Side-chain preferences of a nanobody directed at a bacterial BFN domain-containing protein

Target, a bacterial BFN domain-containing protein: MRDMFISDIWSIVKIRHGNAVLLKPRDMDIVIPIFIGTLEMQSILLAREGMSLPRPMTHDLFLNMLNHVNLSIKRVEVFELKDDTFYARLIITGGEYTNEKPLIMDSRPSDAFAVAVRKKCPIFTASPVIEQAGIPIDFFMDTFEEDADDKNKSLLEQLEQAVAEEEYEQAAEIRDLIRKLEDDADAPDTSLQD

Starting nanobody: EVQLAESGGGLVEPGGSLRLSCAASGRTSSILEMGWGRQAPGKQRELVATIRKDGRTKYVDSVKGRFTISRDNAKNTVYLQMNSLKPEDTAVYYCNAISDSSRNGLRNSWGQGTQVTVSS

The predicted pose of the binder on its target:
């Protein structure tokens, strides 16, 4: 039987292995570094910093759909580390789903964190995950001290750059579609300035 | 992967001493830190002493001055010298190693544990 421990996203950092969420069980002096992709890091950081894009992100759309059908995320759980892969799940209630028999959905930890920050629901970590991947905070900070000292400035700069790149990619996609429509029909250029 | 084997546990009177040892095998070049955790009945496991590759040591307050961790780099073995033992030191003691997997970051390895009992 595995015990579950309420946990917080203590920090989000870039270290030599990549971008990591530092998941911290509340009453333990450890962190669990969980490496995530750049897009997922941006989603978590945007929600955490109260920043938004002009268009809703996938995680916003997902939560809006749940709300539309009267479902709500009660908690998220990082419950297993198997073959160096972390497994998470969303515990959802509402409608026919109760506390005793909830809807349980598989999730990557990065997606679970992105929705948990937006929903402000609790995050739990299972004891086997803590045992395998829990690292004393002081060891982590001493080992990656230079990365941690610059974390807020570097992460903010990375987020701002990624937002700019996403807006550029969206504009490029729209421009390509307009060119294709102009080849099939004589349509004027209606590109938008953002 | 890192395997850890502990030895040296036993029954000892209050005020007595024990020396635990732990031999590491497998991918030992990836080890950044070794140490000892302990788990008393009904309690969570706690790290009590650690030693890094560069020789830096750390102890929890409850064992400072009584426990000494040391390392034999040639044998990939760490030792825990436990002096002035108290009944509250009674626990299963587990060897621990933190390894750097180049693909997936840092991971813990734990031994099977060795029982230390301090009773009058």
């Amino acid at each position: 039987m595995r015990d579950m421990f309420i946990s917080d996203i203590w920090s989000i950092v870039k270290i030599r292995h990549g971008n990591a969420v530092l998941l911290k069980p509340r009453d333990m002096d450890i962190v669990i570094p969980i490496f995530i992709g750049t897009l997922e890091m941006q989603s978590i950081l945007l929600a955490r910093e109260g920043m938004s894009l002009p268009r809703p992100m996938t995680h916003d759309l997902f939560l809006n759909m749940l709300n539309h059908v009267n479902l709500s995320i009660k908690r998220v759980e990082v419950f297993e580390l198997k073959d160096d892969t972390f497994y998470a799940r969303l515990i959802i209630t509402g409608g026919e789903y109760t506390n005793e028999k909830p809807l349980i959905m598989d999730s990557r930890p990065s997606d679970a964190f992105a929705v948990a920050v937006r929903k402000k629901c609790p995050i739990f970590t299972a004891s086997p995950v803590i045992e395998q991947a829990g690292i004393p905070i002081d060891f982590f900070m001493d080992t990656f001290e230079e990365d941690a000292d610059d974390k807020n400035k570097s992460l903010l700069e990375q987020l701002e750059q990624a937002v700019a790149e996403e807006e550029y990619e969206q504009a490029a996609e729209i421009r390509d579609l307009i060119r294709k429509l102009e080849d099939d029909a004589d349509a004027p250029d209606t590109s938008l300035q953002d | 992967e890192v395997q850890l084997a502990e030895s040296g546990g036993g029954l000892v009177e209050p005020g007595g001493s024990l020396r635990l040892s732990c031999a590491a095998s497998g991918r030992t070049s990836s080890i950044l830190e070794m140490g000892w955790g302990r788990q008393a009945p009904g309690k969570q496991r706690e790290l009590v002493a650690t030693i890094r590759k560069d020789g830096r040591t750390k102890y929890v307050d409850s064992v400072k001055g009584r426990f000494t961790i040391s390392r034999d780099n040639a044998k990939n073995t760490v030792y825990l010298q436990m002096n002035s033992l108290k009944p509250e030191d009674t626990a299963v003691y587990y060897c621990n190693a933190i390894s750097d997997s180049s693909r997936n970051g840092l991971r813990n390895s734990w031994g099977q544990g060795t029982q230390v009992t301090v009773s009058s």

The site centres on a helical stretch of the target around Phe139 and extends to loops bearing Arg16, His17 and Asp84. The nanobody's CDR1 and CDR2 meet the helix, while CDR3 reaches both helix and loops. Numbering is sequential along each chain and follows no antibody scheme. All structures and binding changes are computational predictions, unconfirmed by measurement. Mutations are always in the binder, and each round is compared with the reference, the best design up to that point.

Round 1. With L32M/R52K/D100G/L106I, the binder is predicted to end up binding far worse. In the reference, binder Leu32 and Arg52 rest on target Phe139, and Leu106 on target Ile135 and Phe144. Binder Arg52 and Asp100 also form salt bridges with target Asp142 and Arg16, respectively. Glycine cannot keep the latter bridge, but the variant has no reliable pose from which to assign blame.

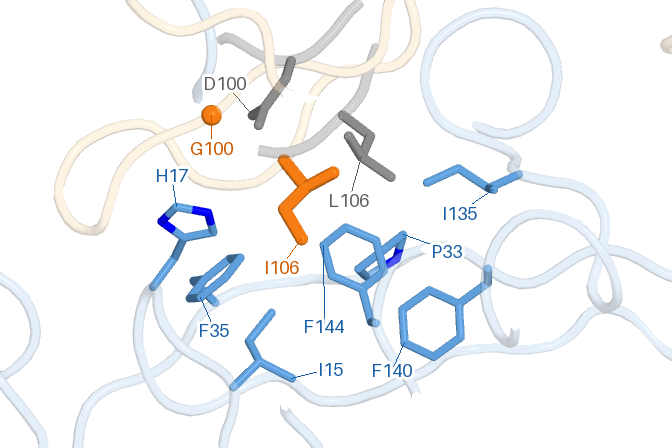
L106I and D100G near target His17, Phe35 and Phe144, with old side chains gray, new ones orange and target residues blue. These views use one predicted model apiece and draw its polar contacts as dashes; the description keeps to bonds found in a majority of the models.

Round 2. The E33A/A97V/S101T variant looks like a better binder in the prediction and becomes the reference. In CDR1, Ala33 still lies against target Phe139, and removing a charge beside that ring plausibly helps. Neither Val97 nor Thr101 in CDR3 makes a lasting contact, so their contribution is unclear. Binder Arg52 packs less against target Asp142 but gains a hydrogen bond to Thr143.

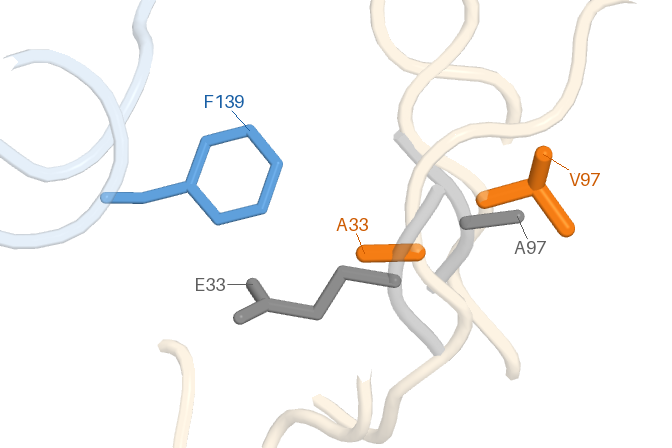
E33A and A97V with target Phe139.

Round 3. The change S30D/V97A/D100E greatly loosens the binder's modelled hold. Binder Glu100 hydrogen-bonds to target His17, which aspartate only grazed in the reference, while Asp30 stays clear and Ala97 brushes target Phe139. The pose shifts, bringing some new CDR3 contacts but parting binder Leu32 from target Phe139, Arg52 from Thr143 and Asn104 from Asp84. These losses may outweigh the gains.

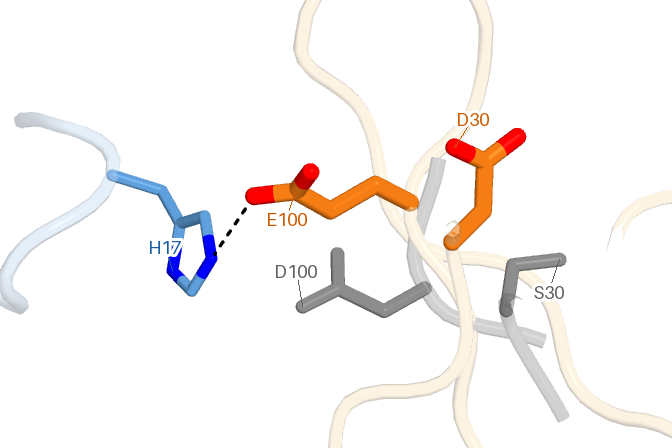
D100E and S30D with target His17.

Round 4. Should the binder carry L32M/R56H/I98V/L106M, its affinity is expected to fall steeply. Binder Arg56 has no persistent contact, but Leu32 and Ile98 cover target Phe139, and Leu106 meets target Ile135 and Phe144. No credible pose emerges. Reshaping three hydrophobic contacts at once may spoil the fit, even though each replacement remains nonpolar.

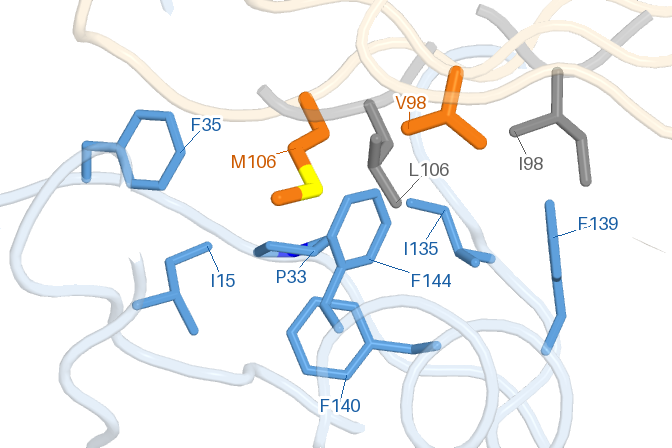
L106M and I98V with target Phe35, Ile135, Phe139 and Phe144.

Round 5. For G105T/R107K/N108R, the computed verdict is far worse. In the reference CDR3, Gly105 skims target Phe35, Arg107 pairs with target Asp84 and lies on Leu81 and Phe86, and Asn108 hydrogen-bonds to the target backbone at Glu131, Gln132 and Gly134. The variant cannot be placed with confidence. Lysine retains the charge but not arginine's flat guanidinium, and the other two mutations may crowd the loop.

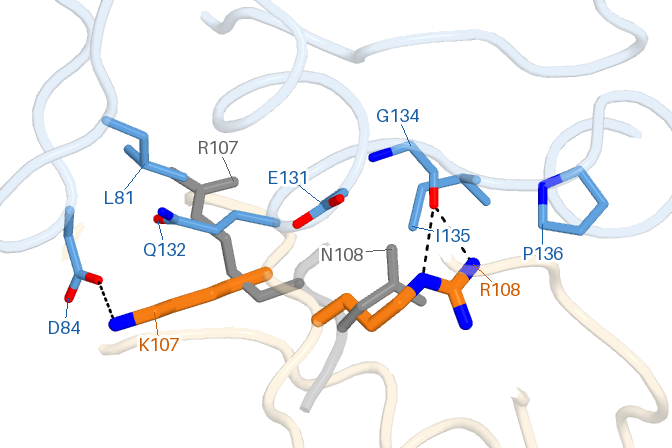
N108R and R107K with target Leu81, Asp84, Glu131 and Gln132.

Round 6. The A33Q/R52A/I98V variant is predicted to associate much less readily than the reference. All three binder positions border target Phe139, and alanine cannot reproduce the salt bridge from Arg52 to target Asp142 or its hydrogen bond to Thr143. Glutamine also adds polar bulk beside the ring. With no dependable pose, these remain possible explanations only.

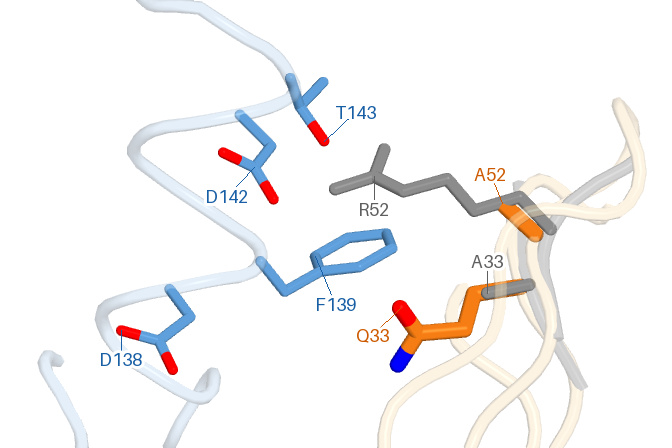
R52A and A33Q, laid onto the earlier design's pose, with target Phe139, Asp142 and Thr143.

Round 7. As for D100E/R103K/N104G, the binder is modelled as binding better, and all three mutations are kept. The longer Glu100 forms a salt bridge with target Arg16. Binder Lys103 and Gly104 touch the target only lightly, and Thr101 now hydrogen-bonds to and packs against target Asp84, where Asn104 previously lay. Glycine may let CDR3 settle differently. D100E also appears in round 3, so it is evidently not sufficient alone.

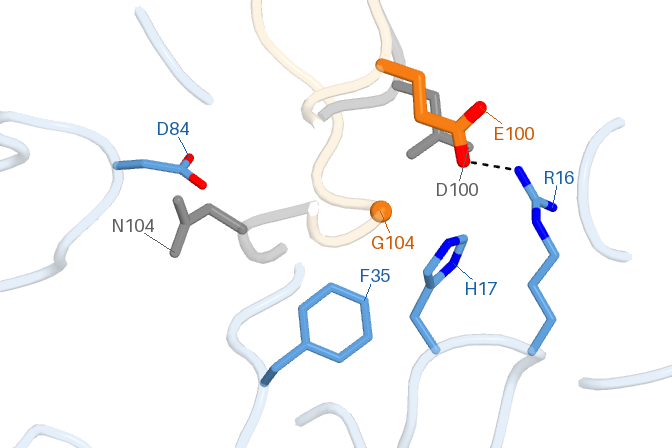
D100E and N104G with target Arg16, His17, Phe35 and Asp84.

Round 8. The A33L/G104Q/G105Q/R107W variant looks, by computation, much weaker than the reference. Binder Leu33 extends to target Thr143 and Gln105 engages target Phe35 and Phe86, while Gln104 adds little. Binder Trp107 keeps contact with target Leu81 but forfeits the salt bridge to Asp84. The pose moves, and binder Glu100 loses target Arg16. The added bulk seems a poor exchange for two charge pairs.

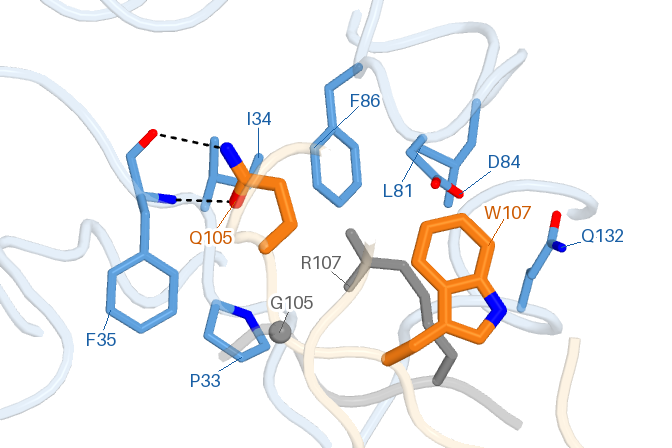
R107W and G105Q with target Phe35, Leu81, Asp84 and Phe86.

Round 9. The change R52Q/T101H/G104S/R107H leaves the predicted hold much looser. Binder Gln52 keeps the hydrogen bond to target Thr143 but leaves Phe139. Binder His101 preserves threonine's contacts with target Asp84, which Ser104 now also meets. The shorter, largely neutral His107 loses both the salt bridge to that aspartate and the packing on target Leu81 and Phe86, a likely source of the decline.

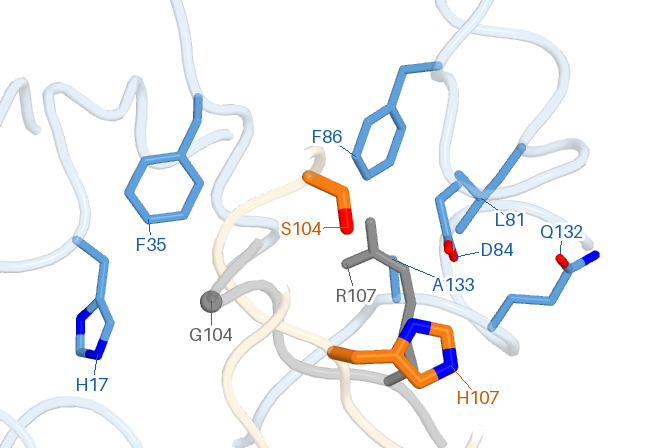
R107H and G104S with target Phe35, Leu81, Asp84 and Phe86.

Round 10. Should the binder carry R52P/N96S/I98V/S102R, its affinity is expected to rise, and this variant becomes the reference. Binder Pro52 gives up arginine's hydrogen bonds and Arg102 only grazes target Asp84. In a shifted pose, however, Ser96 reaches target Phe139, and Val98 spans target Ile135, Phe139 and Thr143. Binder Leu32, Ala33 and framework Leu47 gain target Phe144, Thr143 and Asp138, respectively. Smaller side chains may seat the helix more closely, offsetting the salt bridges lost to target Asp138 and Arg16. Since I98V also occurs in rounds 4 and 6, context appears to matter.

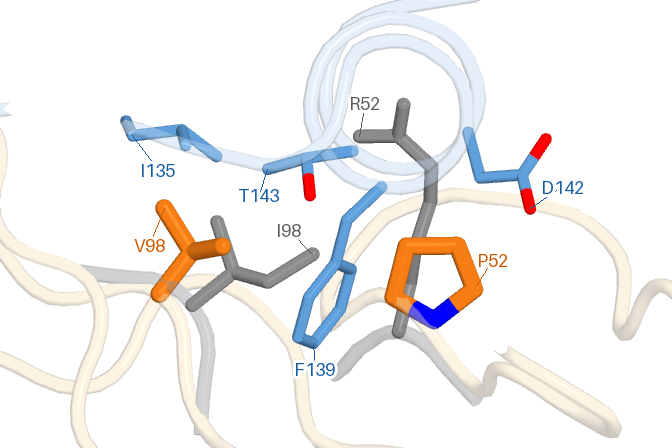
I98V and R52P, with the old binder laid onto the new pose, beside target Ile135, Phe139, Asp142 and Thr143.

Round 11. For A33Q/T101S/G105P, the prediction is far worse. Binder Gln33 adds a hydrogen bond to target Thr143, and Pro105 packs against target Asp84 and Phe86, whereas Ser101 loses threonine's hydrogen bond to Asp84. The contacts, mostly gains, do not explain so large a drop. Proline may strain CDR3, or glutamine may fit poorly beside target Phe139.

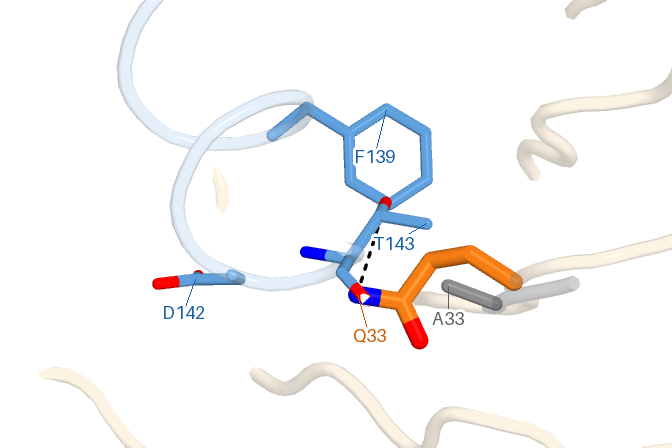
A33Q with target Phe139, Asp142 and Thr143.

Round 12. The T50N/K103R/G104M/N108L variant is predicted to associate far less readily. In the reference, CDR2 Thr50 lies on target Phe139 and hydrogen-bonds to Asp142, binder Lys103 bonds to the backbone of target Asp83, and Asn108 rests on target Ile135. No trustworthy pose is found. Replacing Gly104 with methionine may remove flexibility that the loop needs.

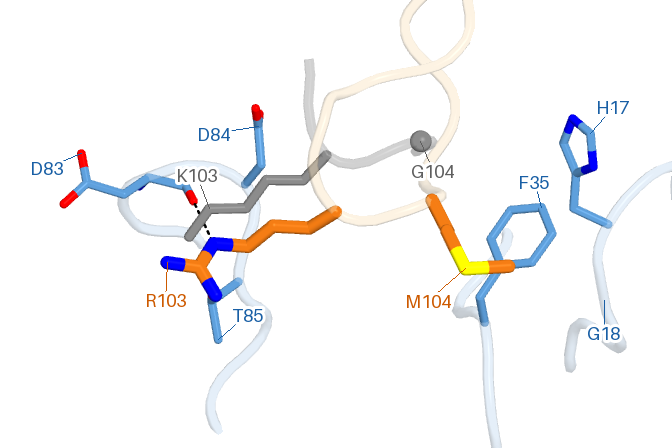
K103R and G104M with target His17, Phe35, Asp83 and Asp84.

Round 13. With T50D/K103N/N108T, the binder ends up binding far worse in the model, again without a convincing pose. Binder Asp50 would put a negative charge near target Asp138 and Asp142, while Asn103 removes a positive charge beside target Asp83 and Asp84. Both changes plausibly suit this acidic surface badly. The effect of binder Thr108 near target Ile135 cannot be separated.

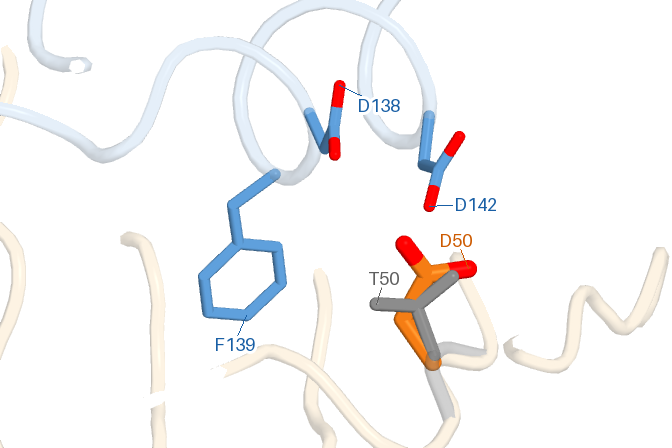
T50D, laid onto the earlier design's pose, with target Asp138, Phe139 and Asp142.

Round 14. Computationally, T50S/V98L/L106H looks like a much poorer binder than the reference, and its placement is uncertain. Binder Leu106 had occupied a hydrophobic patch formed by target Pro33, Phe35, Phe140 and Phe144, an unpromising setting for polar histidine. Around target Phe139, Ser50 removes a methyl group and Leu98 alters the shape of the contact.

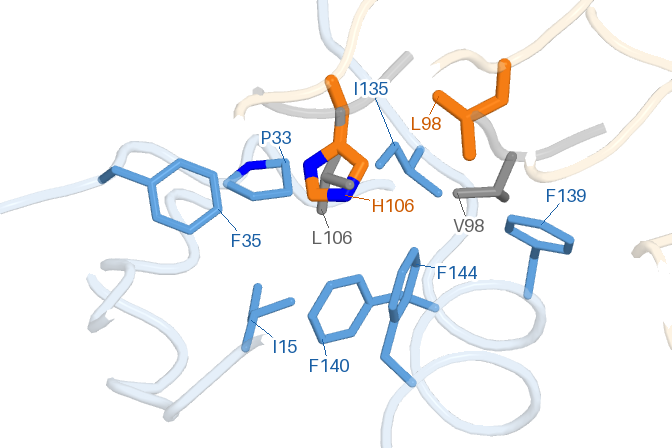
L106H and V98L with target Pro33, Phe35, Phe139, Phe140 and Phe144.

Round 15. The change T50N/R102K/L106F sharply loosens the computed hold. Binder Asn50 and Lys102 reproduce their predecessors' contacts. Binder Phe106 reaches target Ile15 and Arg16 but leaves Phe140. Although Glu100 regains its salt bridge to target Arg16, binder Leu47 and Ser96 lose their packing on target Asp138 and Phe139, respectively. The larger ring may disturb the seating of the helix.

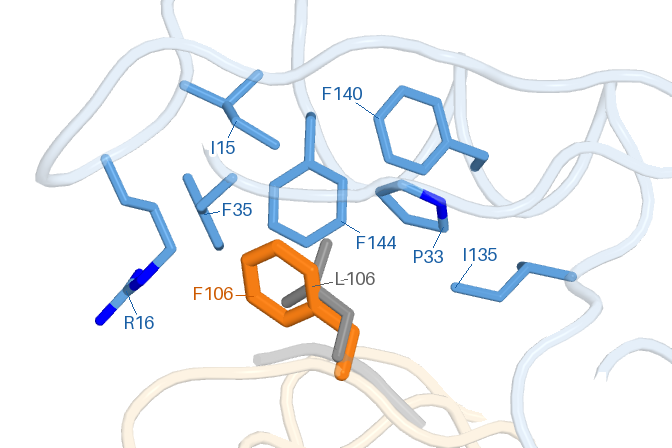
L106F with target Ile15, Arg16, Phe35, Phe140 and Phe144.

Round 16. Should the binder carry K58R/E100Q/R102T, its predicted affinity holds about steady, and the reference is retained. In CDR2, Arg58 still packs against target Asp142 but lacks lysine's salt bridge to Glu145. Binder Gln100 rests more fully on target His17, and Thr102 loses a marginal contact with target Asp84. These changes may be individually small or may cancel.

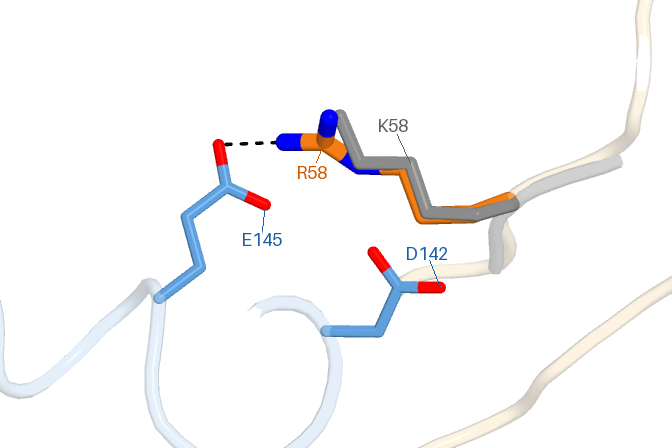
K58R with target Asp142 and Glu145.

The best design overall is that of round 10, which carries E33A/R52P/N96S/A97V/I98V/D100E/S101T/S102R/R103K/N104G. It is predicted to bind far better than the starting nanobody, with a confidently modelled interface.

Final nanobody: EVQLAESGGGLVEPGGSLRLSCAASGRTSSILAMGWGRQAPGKQRELVATIPKDGRTKYVDSVKGRFTISRDNAKNTVYLQMNSLKPEDTAVYYCSVVSETRKGGLRNSWGQGTQVTVSS

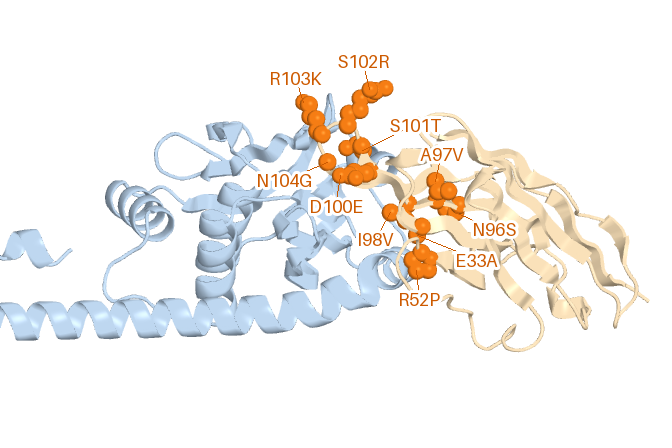
The whole final complex, with the target pale blue, the binder pale orange and side chains that differ from the start as orange spheres.

Because every round combines mutations, preferences at single positions are inferences. The predictions favor compact side chains around target Phe139, supplied by binder Ala33, Thr50, Ser96 and Val98 and flanked by Leu47. They favor leucine at binder position 106, against target Pro33, Phe35, Phe140 and Phe144, with Leu32 also covering Phe144 and Asn108 resting on target Ile135. The acidic margins suit hydrogen-bond donors and positive charge: binder Thr50 and Lys58 at target Asp142 and Glu145, and Thr101 and Lys103 at target Asp83 and Asp84. Binder positions 58, 100 and 102 appear relatively tolerant.

The predictions argue against enlarging Ala33, placing an acid at position 50, or substituting the glycines at 104 and 105. Every variant that replaces Leu106, Arg107 or Asn108 is also predicted to bind far worse. Overall, the modelled target rewards a close fit to its helix more than additional contacts from bulkier side chains.